Researcher: A tryptophan sits in a loop at this site on a bacterial GyrI-like domain-containing protein, our target for a 68-residue minibinder.

Target: MEPRIEILKPKKLVGIHMGMSLSNNKTRELWQQFMPRRAEVKNRLTADFISMQKYGENWNFSPDALFEKWATVEVSSFAEVPPKMETYLLQGGKYAVFIHCGPASAAAETMQYIFGQWLPQSLYILDSREHFEVLPERYSPVDPNATEEIWVPVRV

Starting binder: VLSPRRRIYYKAMFKYAALDILSFLLYALDDDEKKTKKGKKAKKKIEEEMDDLMAELIALYKELQKEE

Backbone model:
Amino acid sequence: MEPRIEILKPKKLVGIHMGMSLSNNKTRELWQQFMPRRAEVKNRLTADFISMQKYGENWNFSPDALFEKWATVEVSSFAEVPPKMETYLLQGGKYAVFIHCGPASAAAETMQYIFGQWLPQSLYILDSREHFEVLPERYSPVDPNATEEIWVPVRV
Amino acid sequence: VLSPRRRIYYKAMFKYAALDILSFLLYALDDDEKKTKKGKKAKKKIEEEMDDLMAELIALYKELQKEE
Repeated sequence: MEPRIEILKPKKLVGIHMGMSLSNNKTRELWQQFMPRRAEVKNRLTADFISMQKYGENWNFSPDALFEKWATVEVSSFAEVPPKMETYLLQGGKYAVFIHCGPASAAAETMQYIFGQWLPQSLYILDSREHFEVLPERYSPVDPNATEEIWVPVRV
Repeated sequence: VLSPRRRIYYKAMFKYAALDILSFLLYALDDDEKKTKKGKKAKKKIEEEMDDLMAELIALYKELQKEE
């Protein structure tokens, strides 16, 4: 499937984040802390969750390399941020947006296509900005019709 | 033109992105679906795939180290 190319305008995100590595993966802890508190965010623009990853400029893809992962929702303003939640202004820019439709067990095949086939053959280069996924609130990993958006930062 | 170093970088990024999303999906199964036959099968497949991807990432990282 061909991606759409978006020029993303800034998004205001509210949520929590954790430093982690693939070898010390805290994704479960992150989402277990965020999800019970999602109703505290009163000015959500959508029911979607945004899962975001930030790989610093010194990122070398080592399994031990530290990166930030965020569990968030998009909000209309930063005026009413719950206690112990933080803000992130996703500046935006050019993204290639892929729609994964299918069970969670096929998600790796989608990533292999994006980075192994599509991106190398495109006119684009991976940019060093935020990667994120847009997940519907009622997402089921075993649903063969489940969809999610995969947003990949690109430049020319 | 995709340099040899950028090729390795994109291969590593595939594995990073796949491991990242699979980690979230494993969490999603733990709360609601791990008690079902579908959930247990999906959990096992996700865990096996994550192990394979991690081993491949370690190998790619070692390959890049040799080029430095």

Modeller: All structures and effects here come from comparing computed predictions, not from measurements.

Researcher: Binder R6, in helix 1, touches target I125, and M54, in helix 2, touches target L22 and P63. Does binding survive R6Y/M54F intact?

Modeller: No, predicted binding weakens greatly. Y6 finds no lasting partner, while F54 adds target S23. Lost packing or extra bulk could be responsible.

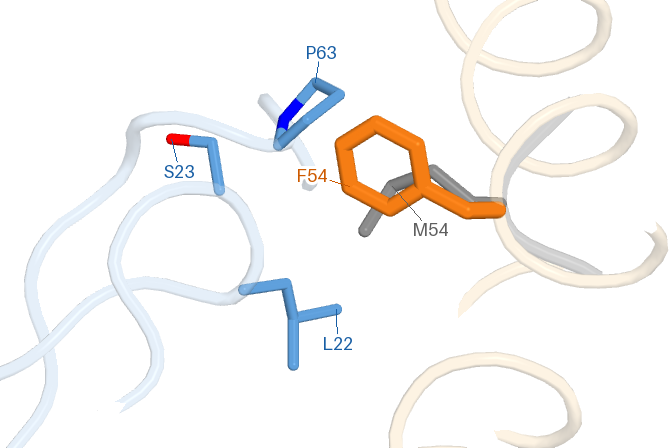
M54F beside target L22, S23 and P63, with the old side chain gray, the new orange and target residues blue. These views use one predicted model apiece and draw its polar contacts as dashes; some don't hold up in repeat predictions, and the text doesn't count them.

Researcher: Binder Y10 hydrogen-bonds to target L126's backbone, M13 touches target W59 and F115, S23 bonds to target N25, and M54 meets target P63. Would Y10F/M13I/S23T/M54W hurt the grip?

Modeller: Yes, the modelled grip is far weaker. Both hydrogen bonds vanish, F10 lacking the necessary hydroxyl, and I13 loses target W59. These losses may share the blame.

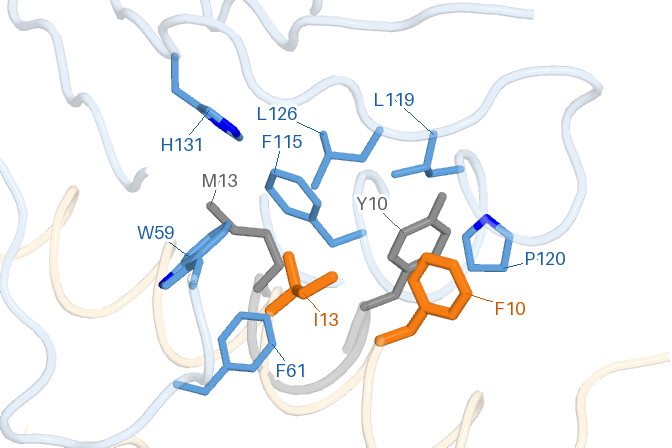
M13I and Y10F near target W59, F115 and L126.

Researcher: Binder A17, S23, F24 and L29 meet target M111, N25, W31 and P141, respectively. Should A17I/S23L/F24M/L29I bind worse than the incumbent, our best design so far?

Modeller: Yes, far worse in the prediction. L23 cannot keep the hydrogen bond, and M24 leaves target W31 and Y139, perhaps sacrificing useful aromatic packing.

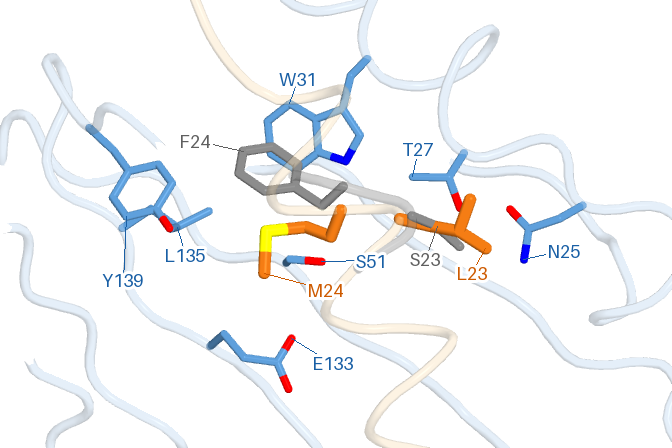
F24M and S23L near target N25, W31 and Y139.

Researcher: Binder D20 salt-bridges target K69, Y27 lies along target R28, W31, Q32 and M35, and Y61 touches target F61. Rate D20S/Y27N/Y61F.

Modeller: Very harmful, the prediction says. S20 still hydrogen-bonds to target K69, but N27 retains only target R28, suggesting that helix needs broader coverage.

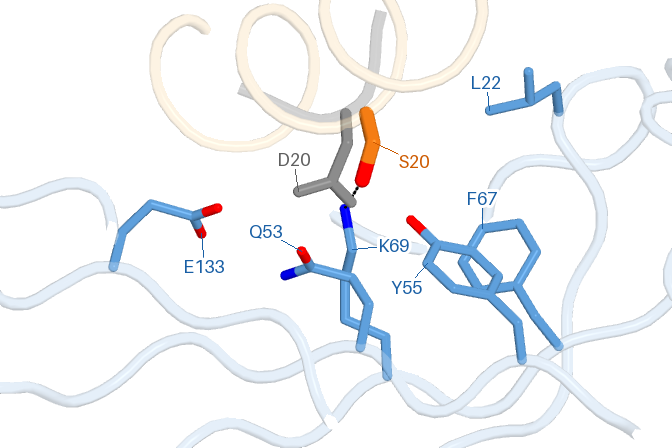
D20S near target Q53 and K69.

Researcher: Binder I21 touches target M111, F24 touches target W31, L135 and Y139, and Y61 meets target F61 and S62. Does binding survive I21M/F24Y/Y61H?

Modeller: Yes, and it is predicted to improve, making this mutant the incumbent. Y24 and H61 keep those partners, while flexible M21 also reaches target H100, A107 and E148. That reach may help, though its effect is not isolated.

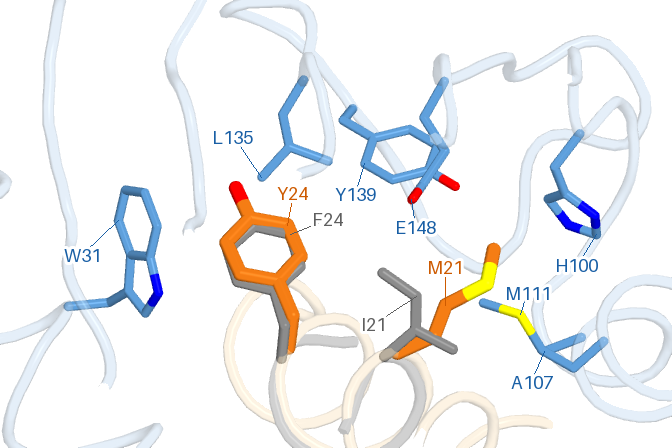
I21M and F24Y among target W31, H100, M111 and E148.

Researcher: Binder M13 nestles among target Y55, W59, F115, L126 and H131, and H61 meets target F61. Would M13F/H61Y hurt the grip?

Modeller: Yes, computed binding weakens. F13 keeps the same neighbours and Y61 adds target P63, so the contacts leave the loss unexplained.

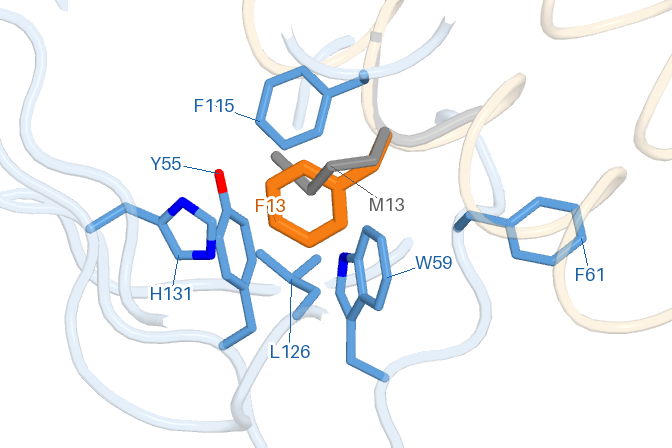
M13F among target Y55, W59 and F115.

Researcher: Binder L29 rests against target P141, and I46 against target A104. Should L29K/I46S bind worse than the incumbent?

Modeller: Yes, it is expected to be far worse. The mutant cannot be placed reliably, so its contacts are unknown. Making both hydrophobic positions polar might disturb the interface or the binder's fold.

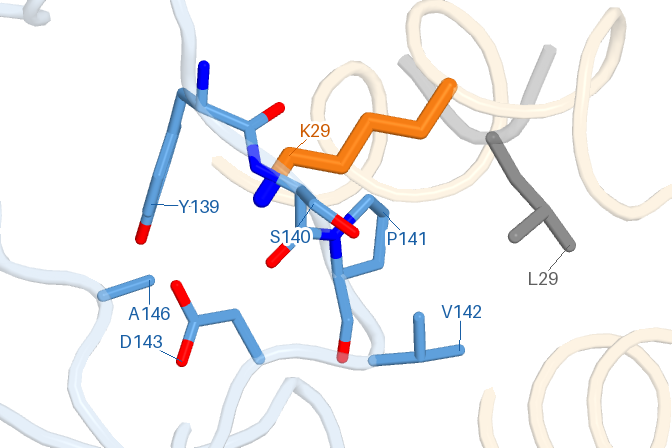
L29K, laid onto the earlier design's pose, near target Y139 and P141.

Researcher: Binder F14 touches target A108, M111, Q112 and F115, while Y16 hydrogen-bonds to target W59 and S62. Rate F14A/Y16V.

Modeller: Beneficial, by prediction, and both replacements carry forward. A14 keeps target M111 and F115; V16 loses the hydrogen bonds but still touches target L22, Y55, W59 and F61. Smaller side chains may let the helix settle better.

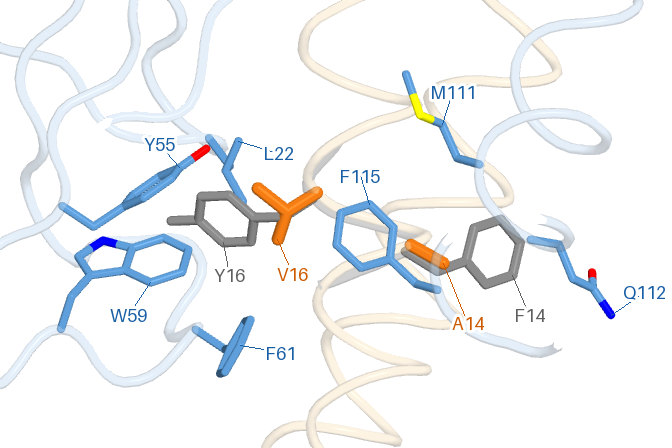
Y16V and F14A near target Y55, W59, M111 and F115.

Researcher: Binder D20 pairs with target K69, and M21 reaches target H100 and E148. Does binding survive D20G/M21R?

Modeller: Yes, essentially intact as modelled, so the incumbent stays. G20 only grazes target K69, but R21 salt-bridges target E148 and hydrogen-bonds to target Y139, possibly compensating.

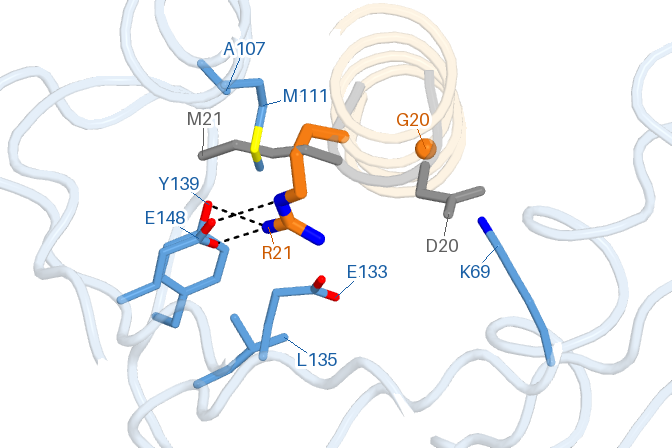
M21R and D20G near target K69, Y139 and E148.

Researcher: Binder L2 touches target P120, Y27 covers target W31, and Y10 and E33 hydrogen-bond to target L126 and S140, respectively. Would L2R/Y10K/Y27L/E33L hurt the grip?

Modeller: Yes, predicted binding falls sharply. R2 and K10 largely disengage, L27 leaves target W31, and L33 loses the hydrogen bond. Removing the tyrosines plausibly contributes.

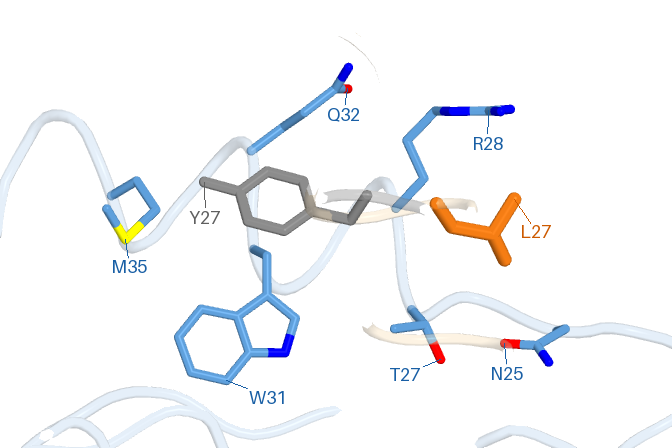
Y27L near target R28, W31 and M35.

Researcher: Binder M13, S23 and Y27 meet target F115, T27 and M35, respectively, while L53 brushes target A108. Should M13Y/S23D/Y27L/L53F bind worse?

Modeller: Yes, it is computed to be far worse than the incumbent. Y13 gains target Y55 and W59, but D23 shifts its hydrogen bond to target N25, and L27 loses target M35. The shorter leucine or new charge may be costly.

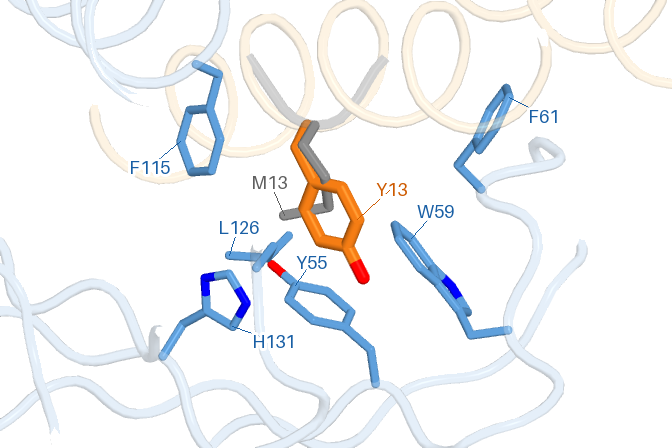
M13Y among target Y55, W59 and H131.

Researcher: Binder A14, M21, Y24 and M54 touch target F115, H100, W31 and P63, respectively. Rate A14F/M21I/Y24F/M54Y.

Modeller: Very harmful to modelled binding. F14 regains target A108 and Q112, but I21 loses target H100 and E148, and Y54 loses target P63. The reversions or the ring at 54 could explain it.

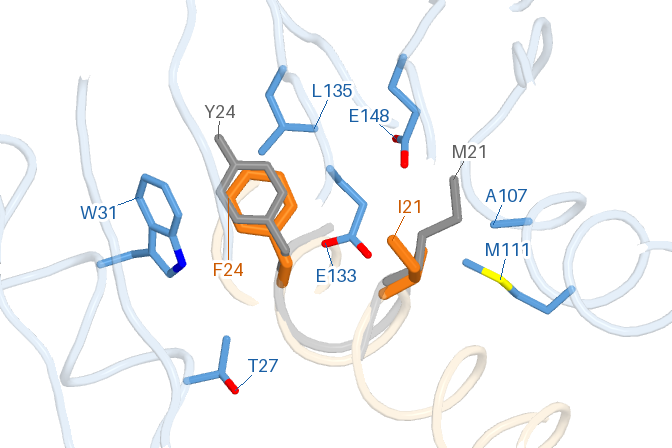
M21I and Y24F near target W31, M111 and E148.

Researcher: Binder R6, Y9 and D20 meet target I125, F61 and K69, respectively, and A42 skims target V142. Does binding survive R6E/Y9F/D20N/A42E?

Modeller: Yes, predicted binding holds, leaving the incumbent in place. E6 disengages, but N20 hydrogen-bonds to target Y55 and K69, and E42 to target S105's backbone. These bonds may offset the lost salt bridge.

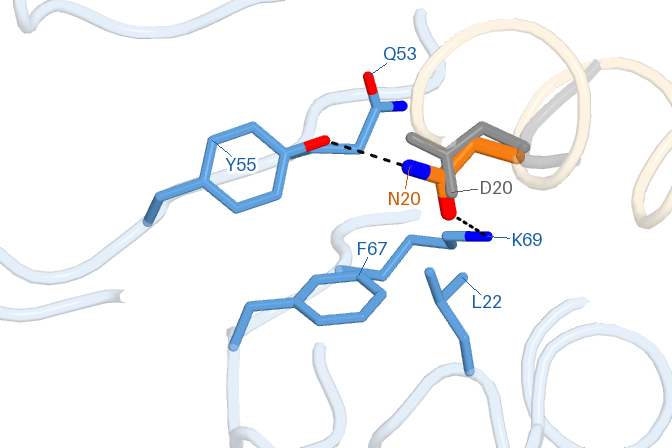
D20N near target Q53, Y55 and K69.

Researcher: Binder L2 touches target P120, M21 touches target H100, A107, M111 and E148, and L64 meets target F61. Would L2Y/M21N/L64E hurt the grip?

Modeller: Yes, it is expected to weaken. N21 hydrogen-bonds to target E148 but loses target H100 and A107, Y2 scarcely reaches its partner, and E64 puts charge against an aromatic ring. Poorer hydrophobic packing seems likely.

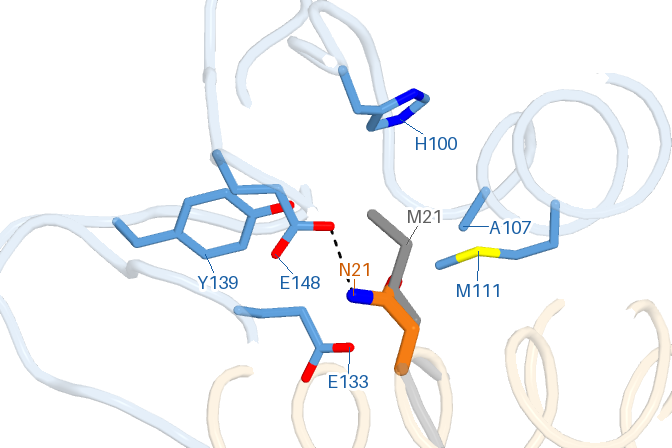
M21N near target H100, M111 and E148.

Researcher: Binder M13 and A14 both touch target F115, and A18 touches target A108 and M111. Should M13Y/A14N/A18V bind worse?

Modeller: No, it is predicted to roughly match the incumbent, which stays. Y13 adds target Y55 and W59, N14 bonds to target Q112, and V18 adds target A107. Binder Y10 and A17 lose target F115, perhaps cancelling those gains.

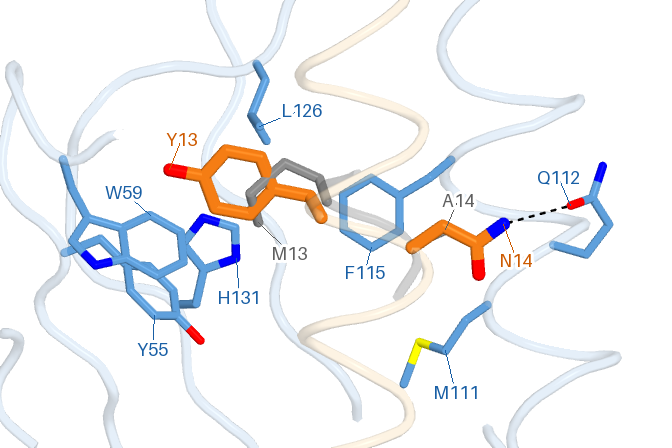
M13Y and A14N near target W59, Q112 and F115.

Researcher: Binder M13 touches target F115, L25 touches target A104, Y139 and P141, and E33 bonds to target S140. Rate M13F/L25F/E33Q.

Modeller: Neutral, as computed, so nothing carries forward. F13 adds target Y55 and F25 adds target E148, while binder Y24 loses target Y139. Q33 keeps the hydrogen bond, which apparently needs no charge.

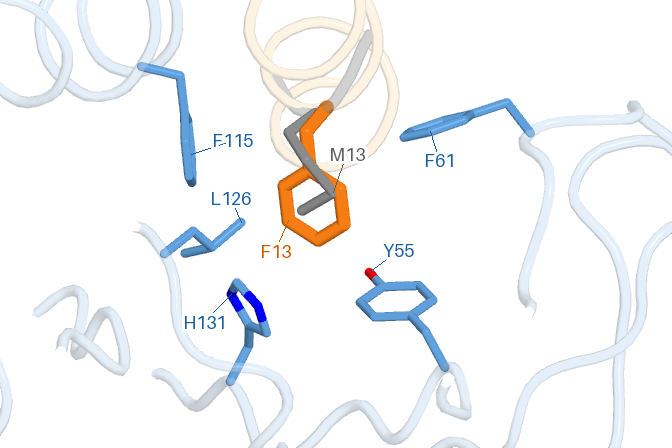
M13F among target Y55, F61 and F115.

Researcher: Binder Y9 touches target F61, K11 has no consistent partner, L25 touches target A104, Y139 and P141, and E49 grazes target S105. Does binding survive Y9F/K11E/L25A/E49Q?

Modeller: Yes, and predicted binding improves, giving a new incumbent. F9 adds target W59 and L126, Q49 hydrogen-bonds to target S105's backbone, A25 keeps only target P141, and E11 stays free. The new packing and bond may both help.

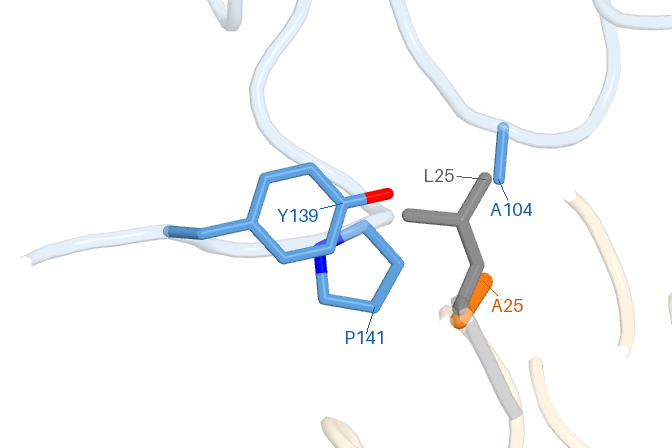
L25A near target A104, Y139 and P141.

Researcher: Binder R6 touches target I125 near the similarly charged target R155, while Q65 has no regular contact. Would R6Q/Q65E hurt the grip?

Modeller: No, modelled binding holds steady, and the incumbent remains. Neither new residue engages the target consistently. Relief from repulsion may balance the lost packing.

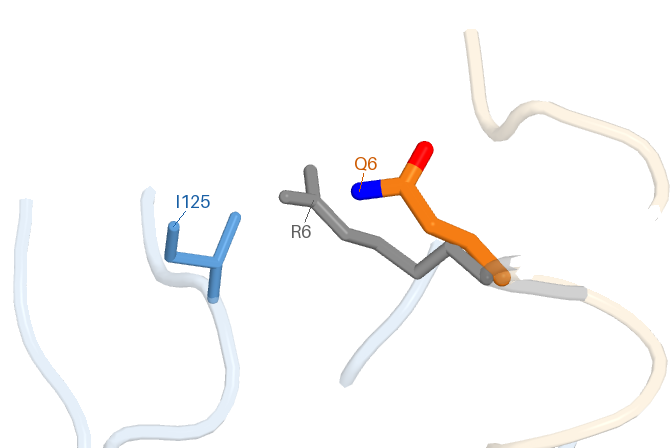
R6Q near target I125.

Researcher: Which design is best overall?

Modeller: The one combining I21M/F24Y/Y61H, F14A/Y16V and Y9F/K11E/L25A/E49Q. It is predicted to bind far better than the start, with a confidently modelled interface.

Final binder: VLSPRRRIFYEAMAKVAALDMLSYALYALDDDEKKTKKGKKAKKKIEEQMDDLMAELIALHKELQKEE

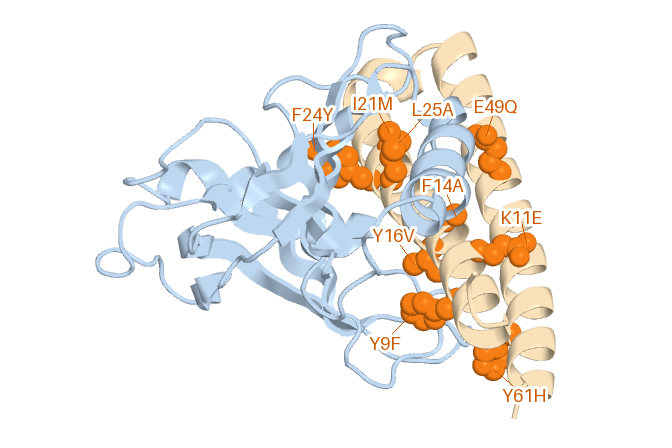
The final complex, with the target pale blue, the binder pale orange and side chains that differ from the start as orange spheres.

Researcher: What does this target want from a binder?

Modeller: The predictions favor a largely hydrophobic face on helix 1, though replacements came in groups and individual roles remain inferences. Binder F9 and M13 pack around target W59, Y10 hydrogen-bonds to target L126's backbone, and aromatic Y24 and Y27 cover target W31. Small side chains suit 14 and 16 together, and a long, flexible one suits 21.

Binder D20 pairs with target K69, though its charge appears negotiable. Polar S23, E33 and Q49 supply hydrogen bonds, L29 rests on target P141, and H61 and L64 meet target F61.

The predictions discourage combinations that remove Y10 or Y27, replace S23, shorten M21, put an aromatic ring at 54, or make 29 and 46 polar. Extra bulk at 13 brings no evident gain, even when it reaches more of the target.